Mutations in a minibinder designed against a BAG family protein

The target was BAG family molecular chaperone regulator 1-like from Comatulida, possibly a single domain of it.

Target sequence: MDLIILHCQCKHKISVDNTEGNDLTVLDLKHAAANATNVPVESQKLIFKGKSLNDPSQLLQEVGLKNGSKVMLIGKKVDIEADVNFKKIKDIEKKTADFEKKQLEIQEEIQGIQKGFLPDDLVADALKRLQKRLAVCQEEFMRLLEQLDTLSIGENHMVIRSKRKATVQVIQGRLDFNDSLDKKIIDFSQP

Starting binder sequence: MSEEEREEVIKYIEQGLKTLEFLINEYREALENGTYDEEEMKELRQEIIMFIGWLIEKIKELQ

Here is the predicted structure of the unmutated complex.
Amino acid sequence: MDLIILHCQCKHKISVDNTEGNDLTVLDLKHAAANATNVPVESQKLIFKGKSLNDPSQLLQEVGLKNGSKVMLIGKKVDIEADVNFKKIKDIEKKTADFEKKQLEIQEEIQGIQKGFLPDDLVADALKRLQKRLAVCQEEFMRLLEQLDTLSIGENHMVIRSKRKATVQVIQGRLDFNDSLDKKIIDFSQP
Amino acid sequence: MSEEEREEVIKYIEQGLKTLEFLINEYREALENGTYDEEEMKELRQEIIMFIGWLIEKIKELQ
Repeated sequence: MDLIILHCQCKHKISVDNTEGNDLTVLDLKHAAANATNVPVESQKLIFKGKSLNDPSQLLQEVGLKNGSKVMLIGKKVDIEADVNFKKIKDIEKKTADFEKKQLEIQEEIQGIQKGFLPDDLVADALKRLQKRLAVCQEEFMRLLEQLDTLSIGENHMVIRSKRKATVQVIQGRLDFNDSLDKKIIDFSQP
Repeated sequence: MSEEEREEVIKYIEQGLKTLEFLINEYREALENGTYDEEEMKELRQEIIMFIGWLIEKIKELQ
């Protein structure tokens, strides 16, 4: 359902749907409006034909909404760049990138040892130090996941919640890569 | 009504006045440029009237 949201003297053309393909509710409209305007769902006052839309479970069809309807939105938008949780997630992303570089360096050193670039009498100590460096990376990635889990993000901050989810997935991929490098060291150390 | 609830209603009224100003400006522009037909102008007037009605109800909540 395509609607027009009037907020802060701006028109926002939005499309309201849900992943289930079910009948659309006022709550579905509030989520679509939050994504378009950065006004959190809990802060929204929606007005249609002079009436407030107060029941989040009410069907949009029952309200009389149709394609092209104008809905007035009142509510204060959030500055995402100033949000404390967004800043914390960006810091975690930076730390993740720093340790990704460390993993790449470890991978290159493992490959060099596999190719025989290091004298044989130094290989065992080098592999031991590489395993230690992988353990440091794993510990940091686990700590970053814990930090993401402890963030208090409102259920209606869809952009920030999506950013957290994406960052978790990146870090999980880094942990999987860490395990693959550790396996390479173990396999190289065995006949 | 709590003091926080009253302040929230006042903020809704203040934001609503800005929305009303936007609608009146849209009406003026349409009138000056002739961009809307007569039915569209009638619909815009009705939107303004209904929104003023909503503002009146919000002001009554301050009683």

All structures and effects described here were predicted, and none came from measurement.

(1) In the Y12D variant, the binder's predicted hold on the target was stronger. Like the tyrosine, the aspartate in the first helix lay against target K45 and I74, but it added a salt bridge to K45. Binder E8 also paired with that lysine, and binder K58 no longer sat near it, so better charge matching probably contributed. Y12D was carried forward.

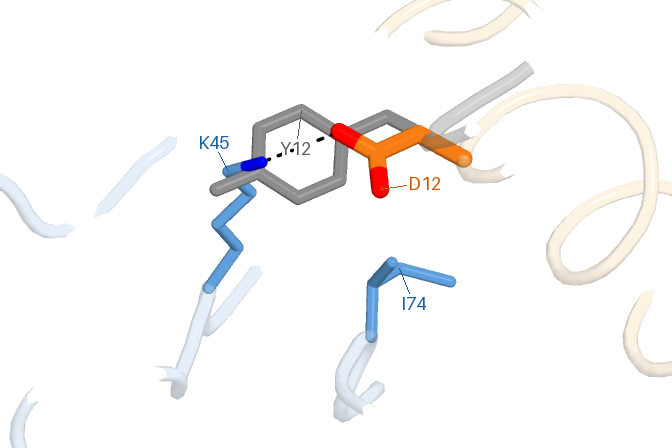
Y12D beside target K45 and I74, with the old side chain in gray, the new one in orange and target residues in blue. Here and below, any dashes link polar atoms that lie close in one sampled model; the description keeps to bonds found in a majority of the models.

(2) The W54L variant's predicted grip was far looser than that of the best design so far, and no reliable complex emerged. In the second helix, the tryptophan had covered target I47, G50 and I74 and hydrogen-bonded to S52. Leucine is smaller and has no side-chain donor, so it presumably could fill neither role. W54 was retained.

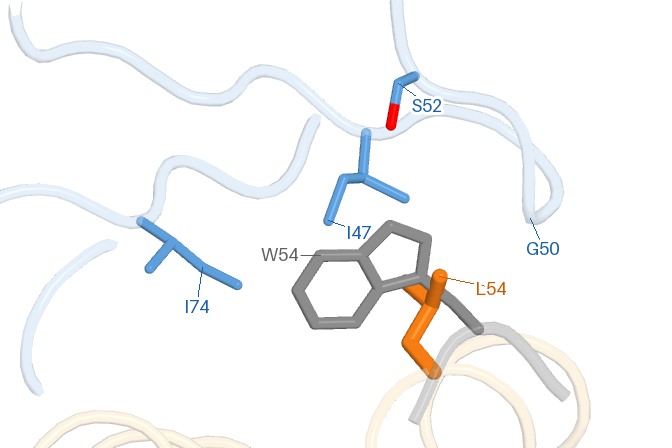
W54L with target I47, G50, S52 and I74.

(3) Predicted binding, given E8D, D12M, L23V and E26R, dropped sharply, leaving the binder's placement uncertain. Binder E8 and D12 had paired with target K45, L23 had touched L6 and M72, and E26 had paired with K11 and K70. Removing one acid and turning another positive probably suited these lysines poorly, although no mutation was isolated. The set was discarded.

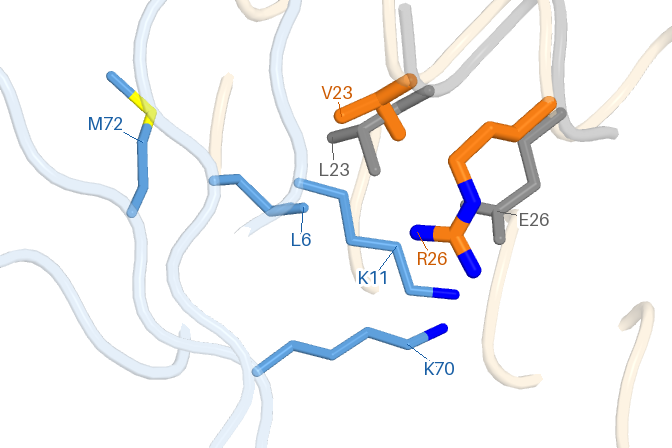
E26R and L23V with target L6, K11, K70 and M72.

(4) The computed outcome of D12Y, G16H, L23W and W54N was a large loss of binding, without a dependable docked structure. The set removed the acid facing target K45 and the tryptophan spanning I47, G50 and I74, while adding bulk near I74 and near L6 and M72. Losing W54 could have sufficed, as in variant 2, and none of the four mutations was kept.

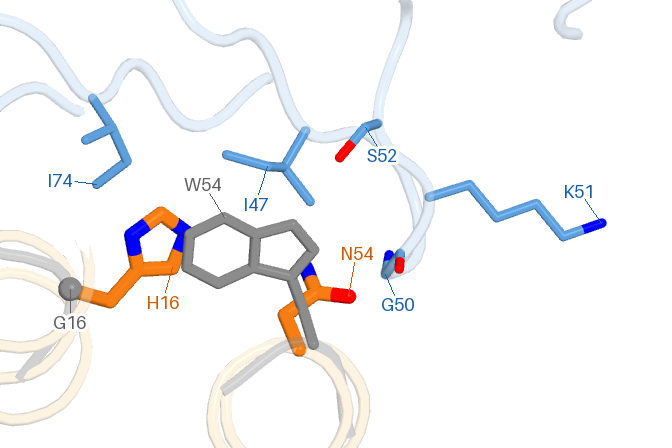
W54N and G16H, overlaid on the earlier design's pose, with target I47, G50, S52 and I74.

(5) In the D12S variant, the modelled hold on the target was weaker. Serine only grazed target K45 and I74 and could not form the aspartate's salt bridge, and binder E8 lost its pairing with K45 too. The benefit of D12 therefore seemed to come from its charge, beyond simply being smaller than tyrosine. The aspartate stayed.

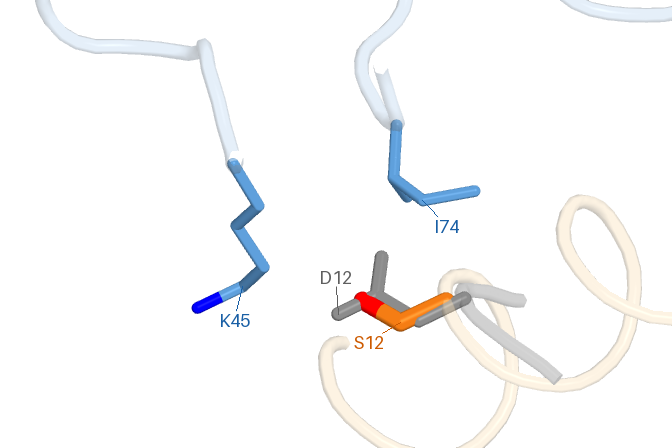
D12S with target K45 and I74.

(6) The M50G variant's predicted grip was about as tight as before. The methionine, in the second helix, had rested on target K49, whereas glycine made only faint contact with K49 and G50. Binder F51 gained contact with target I47, and binder E21 lost a hydrogen bond to Q9. The methionine appeared to contribute little, and the mutation was not adopted.

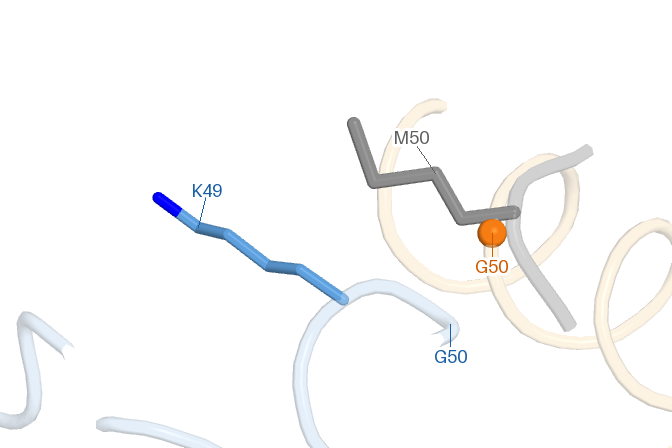
M50G with target K49 and G50.

(7) Computed binding, given F51Y, fell steeply, and the binder could not be placed with confidence. The phenylalanine had sat against target M72. Tyrosine adds only a hydroxyl, which may have been crowded or left without a hydrogen-bonding partner on this nonpolar surface. F51 was retained.

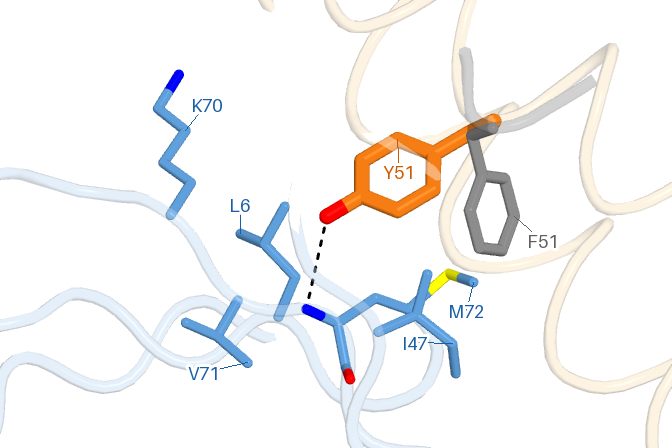
F51Y with target L6, I47, K70 and M72.

(8) The predicted outcome of E8I, F22E, E26A and F51L was a severe loss of binding, with no trustworthy binding mode. The acids that had paired with target K45, K11 and K70 were gone, as were the aromatic rings at Q9 and K11 (binder F22) and at M72 (binder F51). The cost could not be divided among these mutations, and all were dropped.

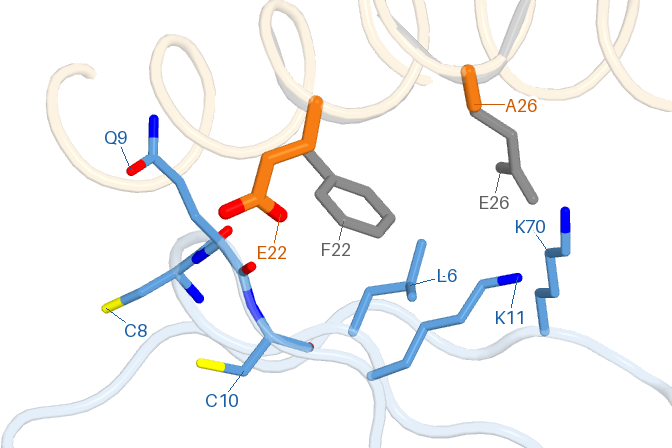
F22E and E26A, overlaid on the earlier design's pose, with target L6, Q9, K11 and K70.

(9) In the G16M variant, the expected hold on the target was much weaker, and the model settled on no convincing complex. The glycine had made only slight contact with target I74. Its lack of a side chain probably let the first helix approach closely, leaving too little room for methionine. G16 stayed.

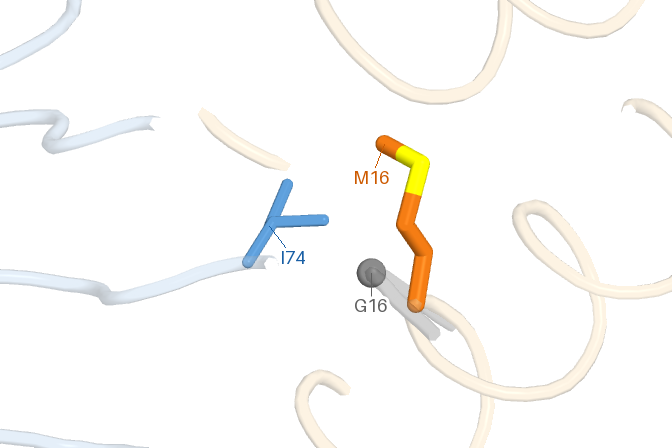
G16M with target I74.

(10) The T19I variant's predicted grip was far tighter than before. Threonine had hydrogen-bonded to the backbone of target C8, and isoleucine gave this up to pack against L6 and M72. Binder F51 also reached target I47 and binder K18 touched C8, although binder K58 again lay near the like-charged K45. Covering the nonpolar face of the target's strands was apparently worth more than the hydrogen bond. T19I joined Y12D in the best design so far.

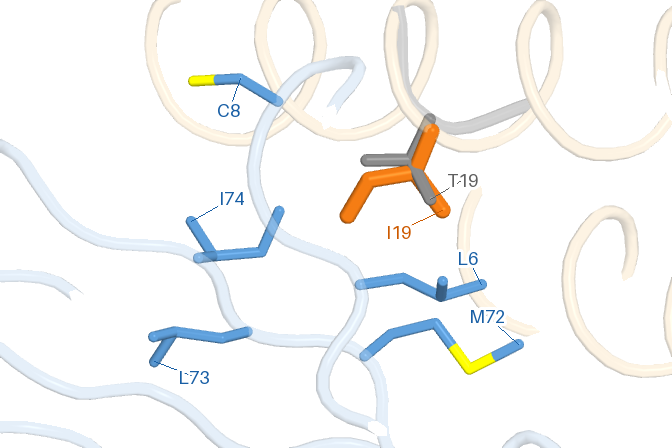
T19I with target L6, C8 and M72.

(11) Modelled binding, given G16A, stayed roughly level. Alanine, like glycine, only brushed target I74. Together with variant 9, this suggested room for a methyl group but not for a long side chain. The glycine was kept.

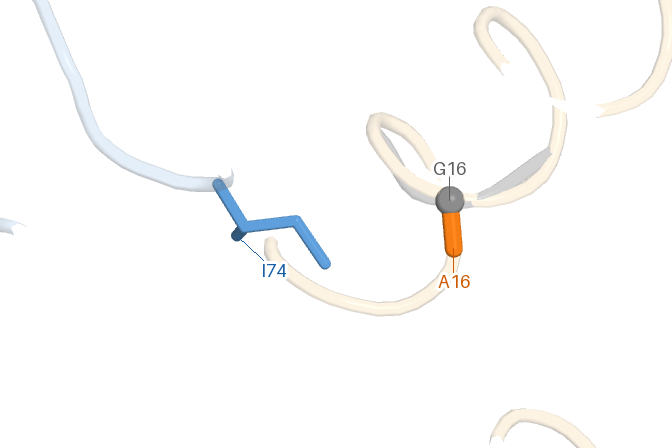
G16A with target I74.

(12) The predicted outcome of Q15Y was a loss of binding. Glutamine had contacted target I74 and G75 and hydrogen-bonded to the G75 backbone, while tyrosine kept only the I74 contact. Binder K18 and L23 also lost touch with target C8 and L6, respectively. The amide probably helped to position the first helix in a way the ring could not, and Q15 remained.

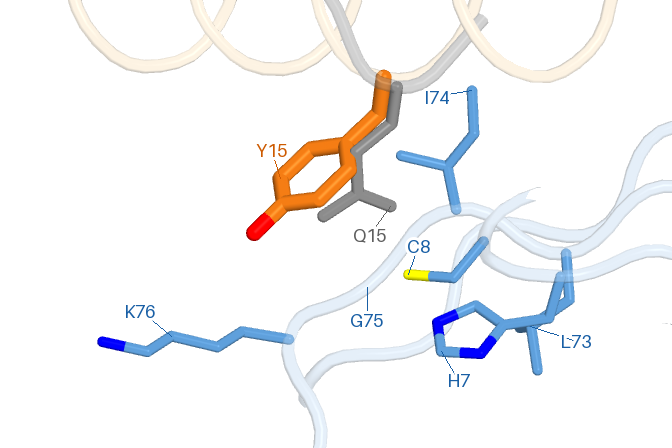
Q15Y with target I74, G75 and K76.

(13) In the variant with K18F, I19V, F22L and E47D, the computed hold on the target was weaker. Binder F18 lay on target C8 and Q9, V19 still met L6 and M72, and L22 kept the phenylalanine's partners while adding C10. The shorter D47, however, lost the salt bridge to target K70. That loss or the smaller nonpolar side chains might have been responsible, and the set was not kept.

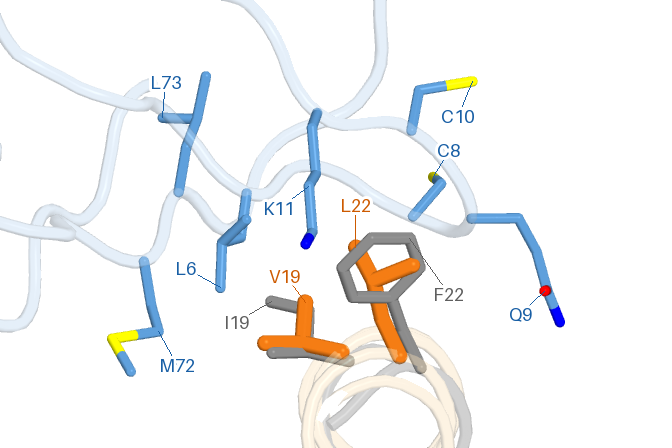
F22L and I19V with target L6, Q9, C10, K11 and M72.

(14) The E47W variant's modelled grip was much looser than before. Tryptophan spread over target F48, K49, K70 and M72 but gave up the glutamate's salt bridge to K70, and binder F51 lost contact with I47. The wider contact evidently did not make up for the missing charge pair, and the ring may also have disturbed neighbouring packing. E47 was retained.

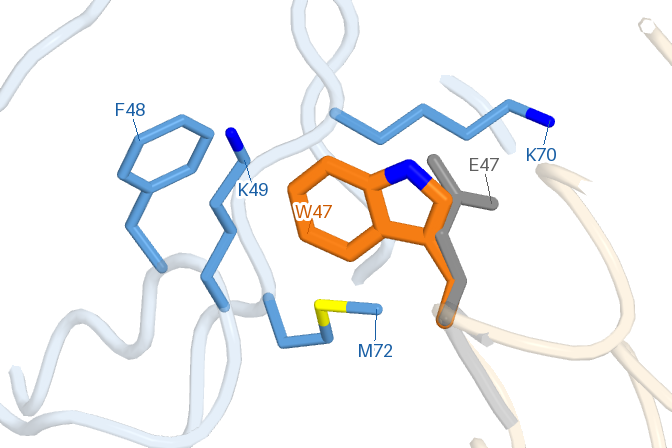
E47W with target F48, K49, K70 and M72.

(15) Predicted binding, given E8R, I19V, L23I and E26P, dropped markedly. Binder R8 and P26 made no lasting target contact, so the salt bridges to K45, K11 and K70 from these positions disappeared. Binder V19 and I23 both still touched target M72 but no longer reached L6. Proline may also have distorted the first helix, though the causes could not be separated. The set was discarded.

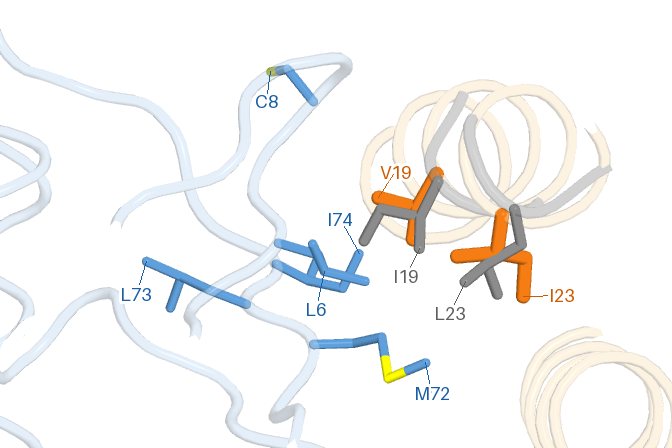
I19V and L23I with target L6, C8 and M72.

(16) The computed outcome of E7L, F22L, L23Q and M50W was no real change in binding. Binder position 7 stayed clear of the target, L22 exchanged contact with K11 for C10, Q23 only skimmed L6 and M72, and W50 rested on K49 as methionine had. Binder E8 lost its salt bridge to target K45. These positions seemed fairly tolerant, although gains and losses could have cancelled. The best design so far was unchanged.

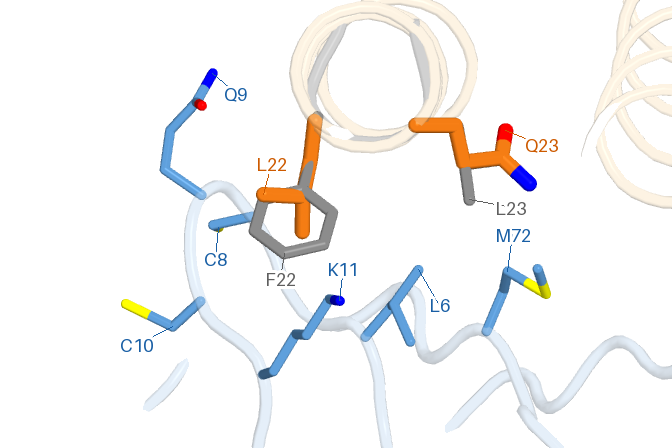
F22L and L23Q with target L6, Q9, C10, K11 and M72.

(17) In the variant with K11F, K18S, M50D and E57R, the predicted hold on the target was stronger. Binder positions 11 and 57 had lacked stable contacts, but F11 now lay against target G75 and K76, and R57 hydrogen-bonded to the G50 backbone. Binder S18 replaced the lysine's contact with target C8 by hydrogen bonds to Q9, and D50 stayed against K49. The added contacts plausibly explained the gain, but no single mutation could be credited. All four were carried forward.

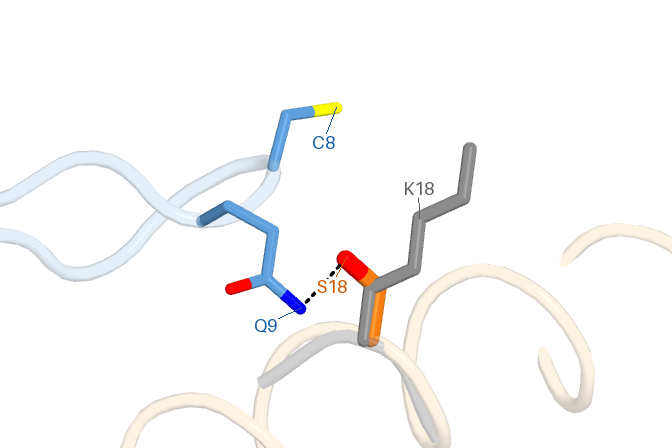
K18S with target C8 and Q9.

(18) With L44G, W54Q, R57N and K58R, the variant's predicted grip was far looser than before. Binder Q54 still touched target I47 and G50 and hydrogen-bonded to the G50 backbone, but lost I74 and S52. Binder N57 lost the arginine's hydrogen bond, G44 lost a faint contact with target K70, and R58 kept a positive charge near K45. Loss of the tryptophan was the likeliest cause, in line with variant 2. The set was not adopted.

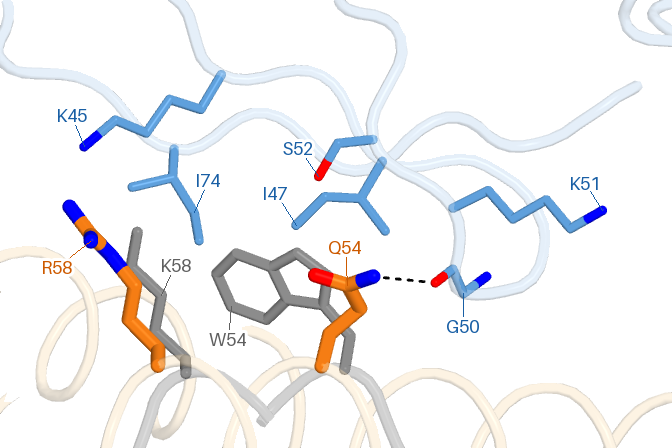
W54Q and K58R with target K45, I47, G50, S52 and I74.

The best design overall was variant 17, which carried K11F, Y12D, K18S, T19I, M50D and E57R. It was predicted to bind far better than the starting design, and its interface was modelled with confidence.

Final binder sequence: MSEEEREEVIFDIEQGLSILEFLINEYREALENGTYDEEEMKELRQEIIDFIGWLIRKIKELQ

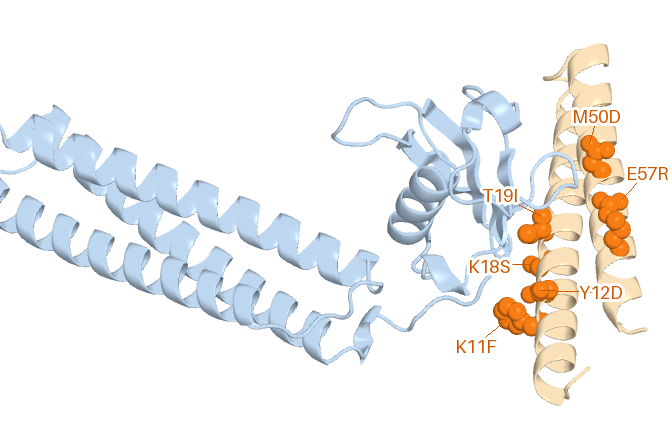
The final complex, with the target in pale blue, the binder in pale orange and side chains that differ from the start as orange spheres.

The predictions favored a nonpolar centre covering target L6, I47, M72 and I74. On the binder this meant isoleucine at 19, phenylalanine at 51 and tryptophan at 54, with glycine or alanine at 16. Binder F22 and L23 extended this surface but could be replaced in at least one combination, and position 50 accepted very different side chains.

Around that centre, the predictions favored acids facing the target's lysines: binder D12 for K45 and E47 for K70, supported by E8 and E26, which were changed only in combinations. Glutamine at 15 supplied a hydrogen bond to the target's G75 backbone. Binder F11, S18, D50 and R57 were favored as a group. The changes to avoid, according to the predictions, were a smaller residue at 54, a hydroxyl on the ring at 51, a large side chain at 16, and giving up the acids at 12 and 47 or the amide at 15.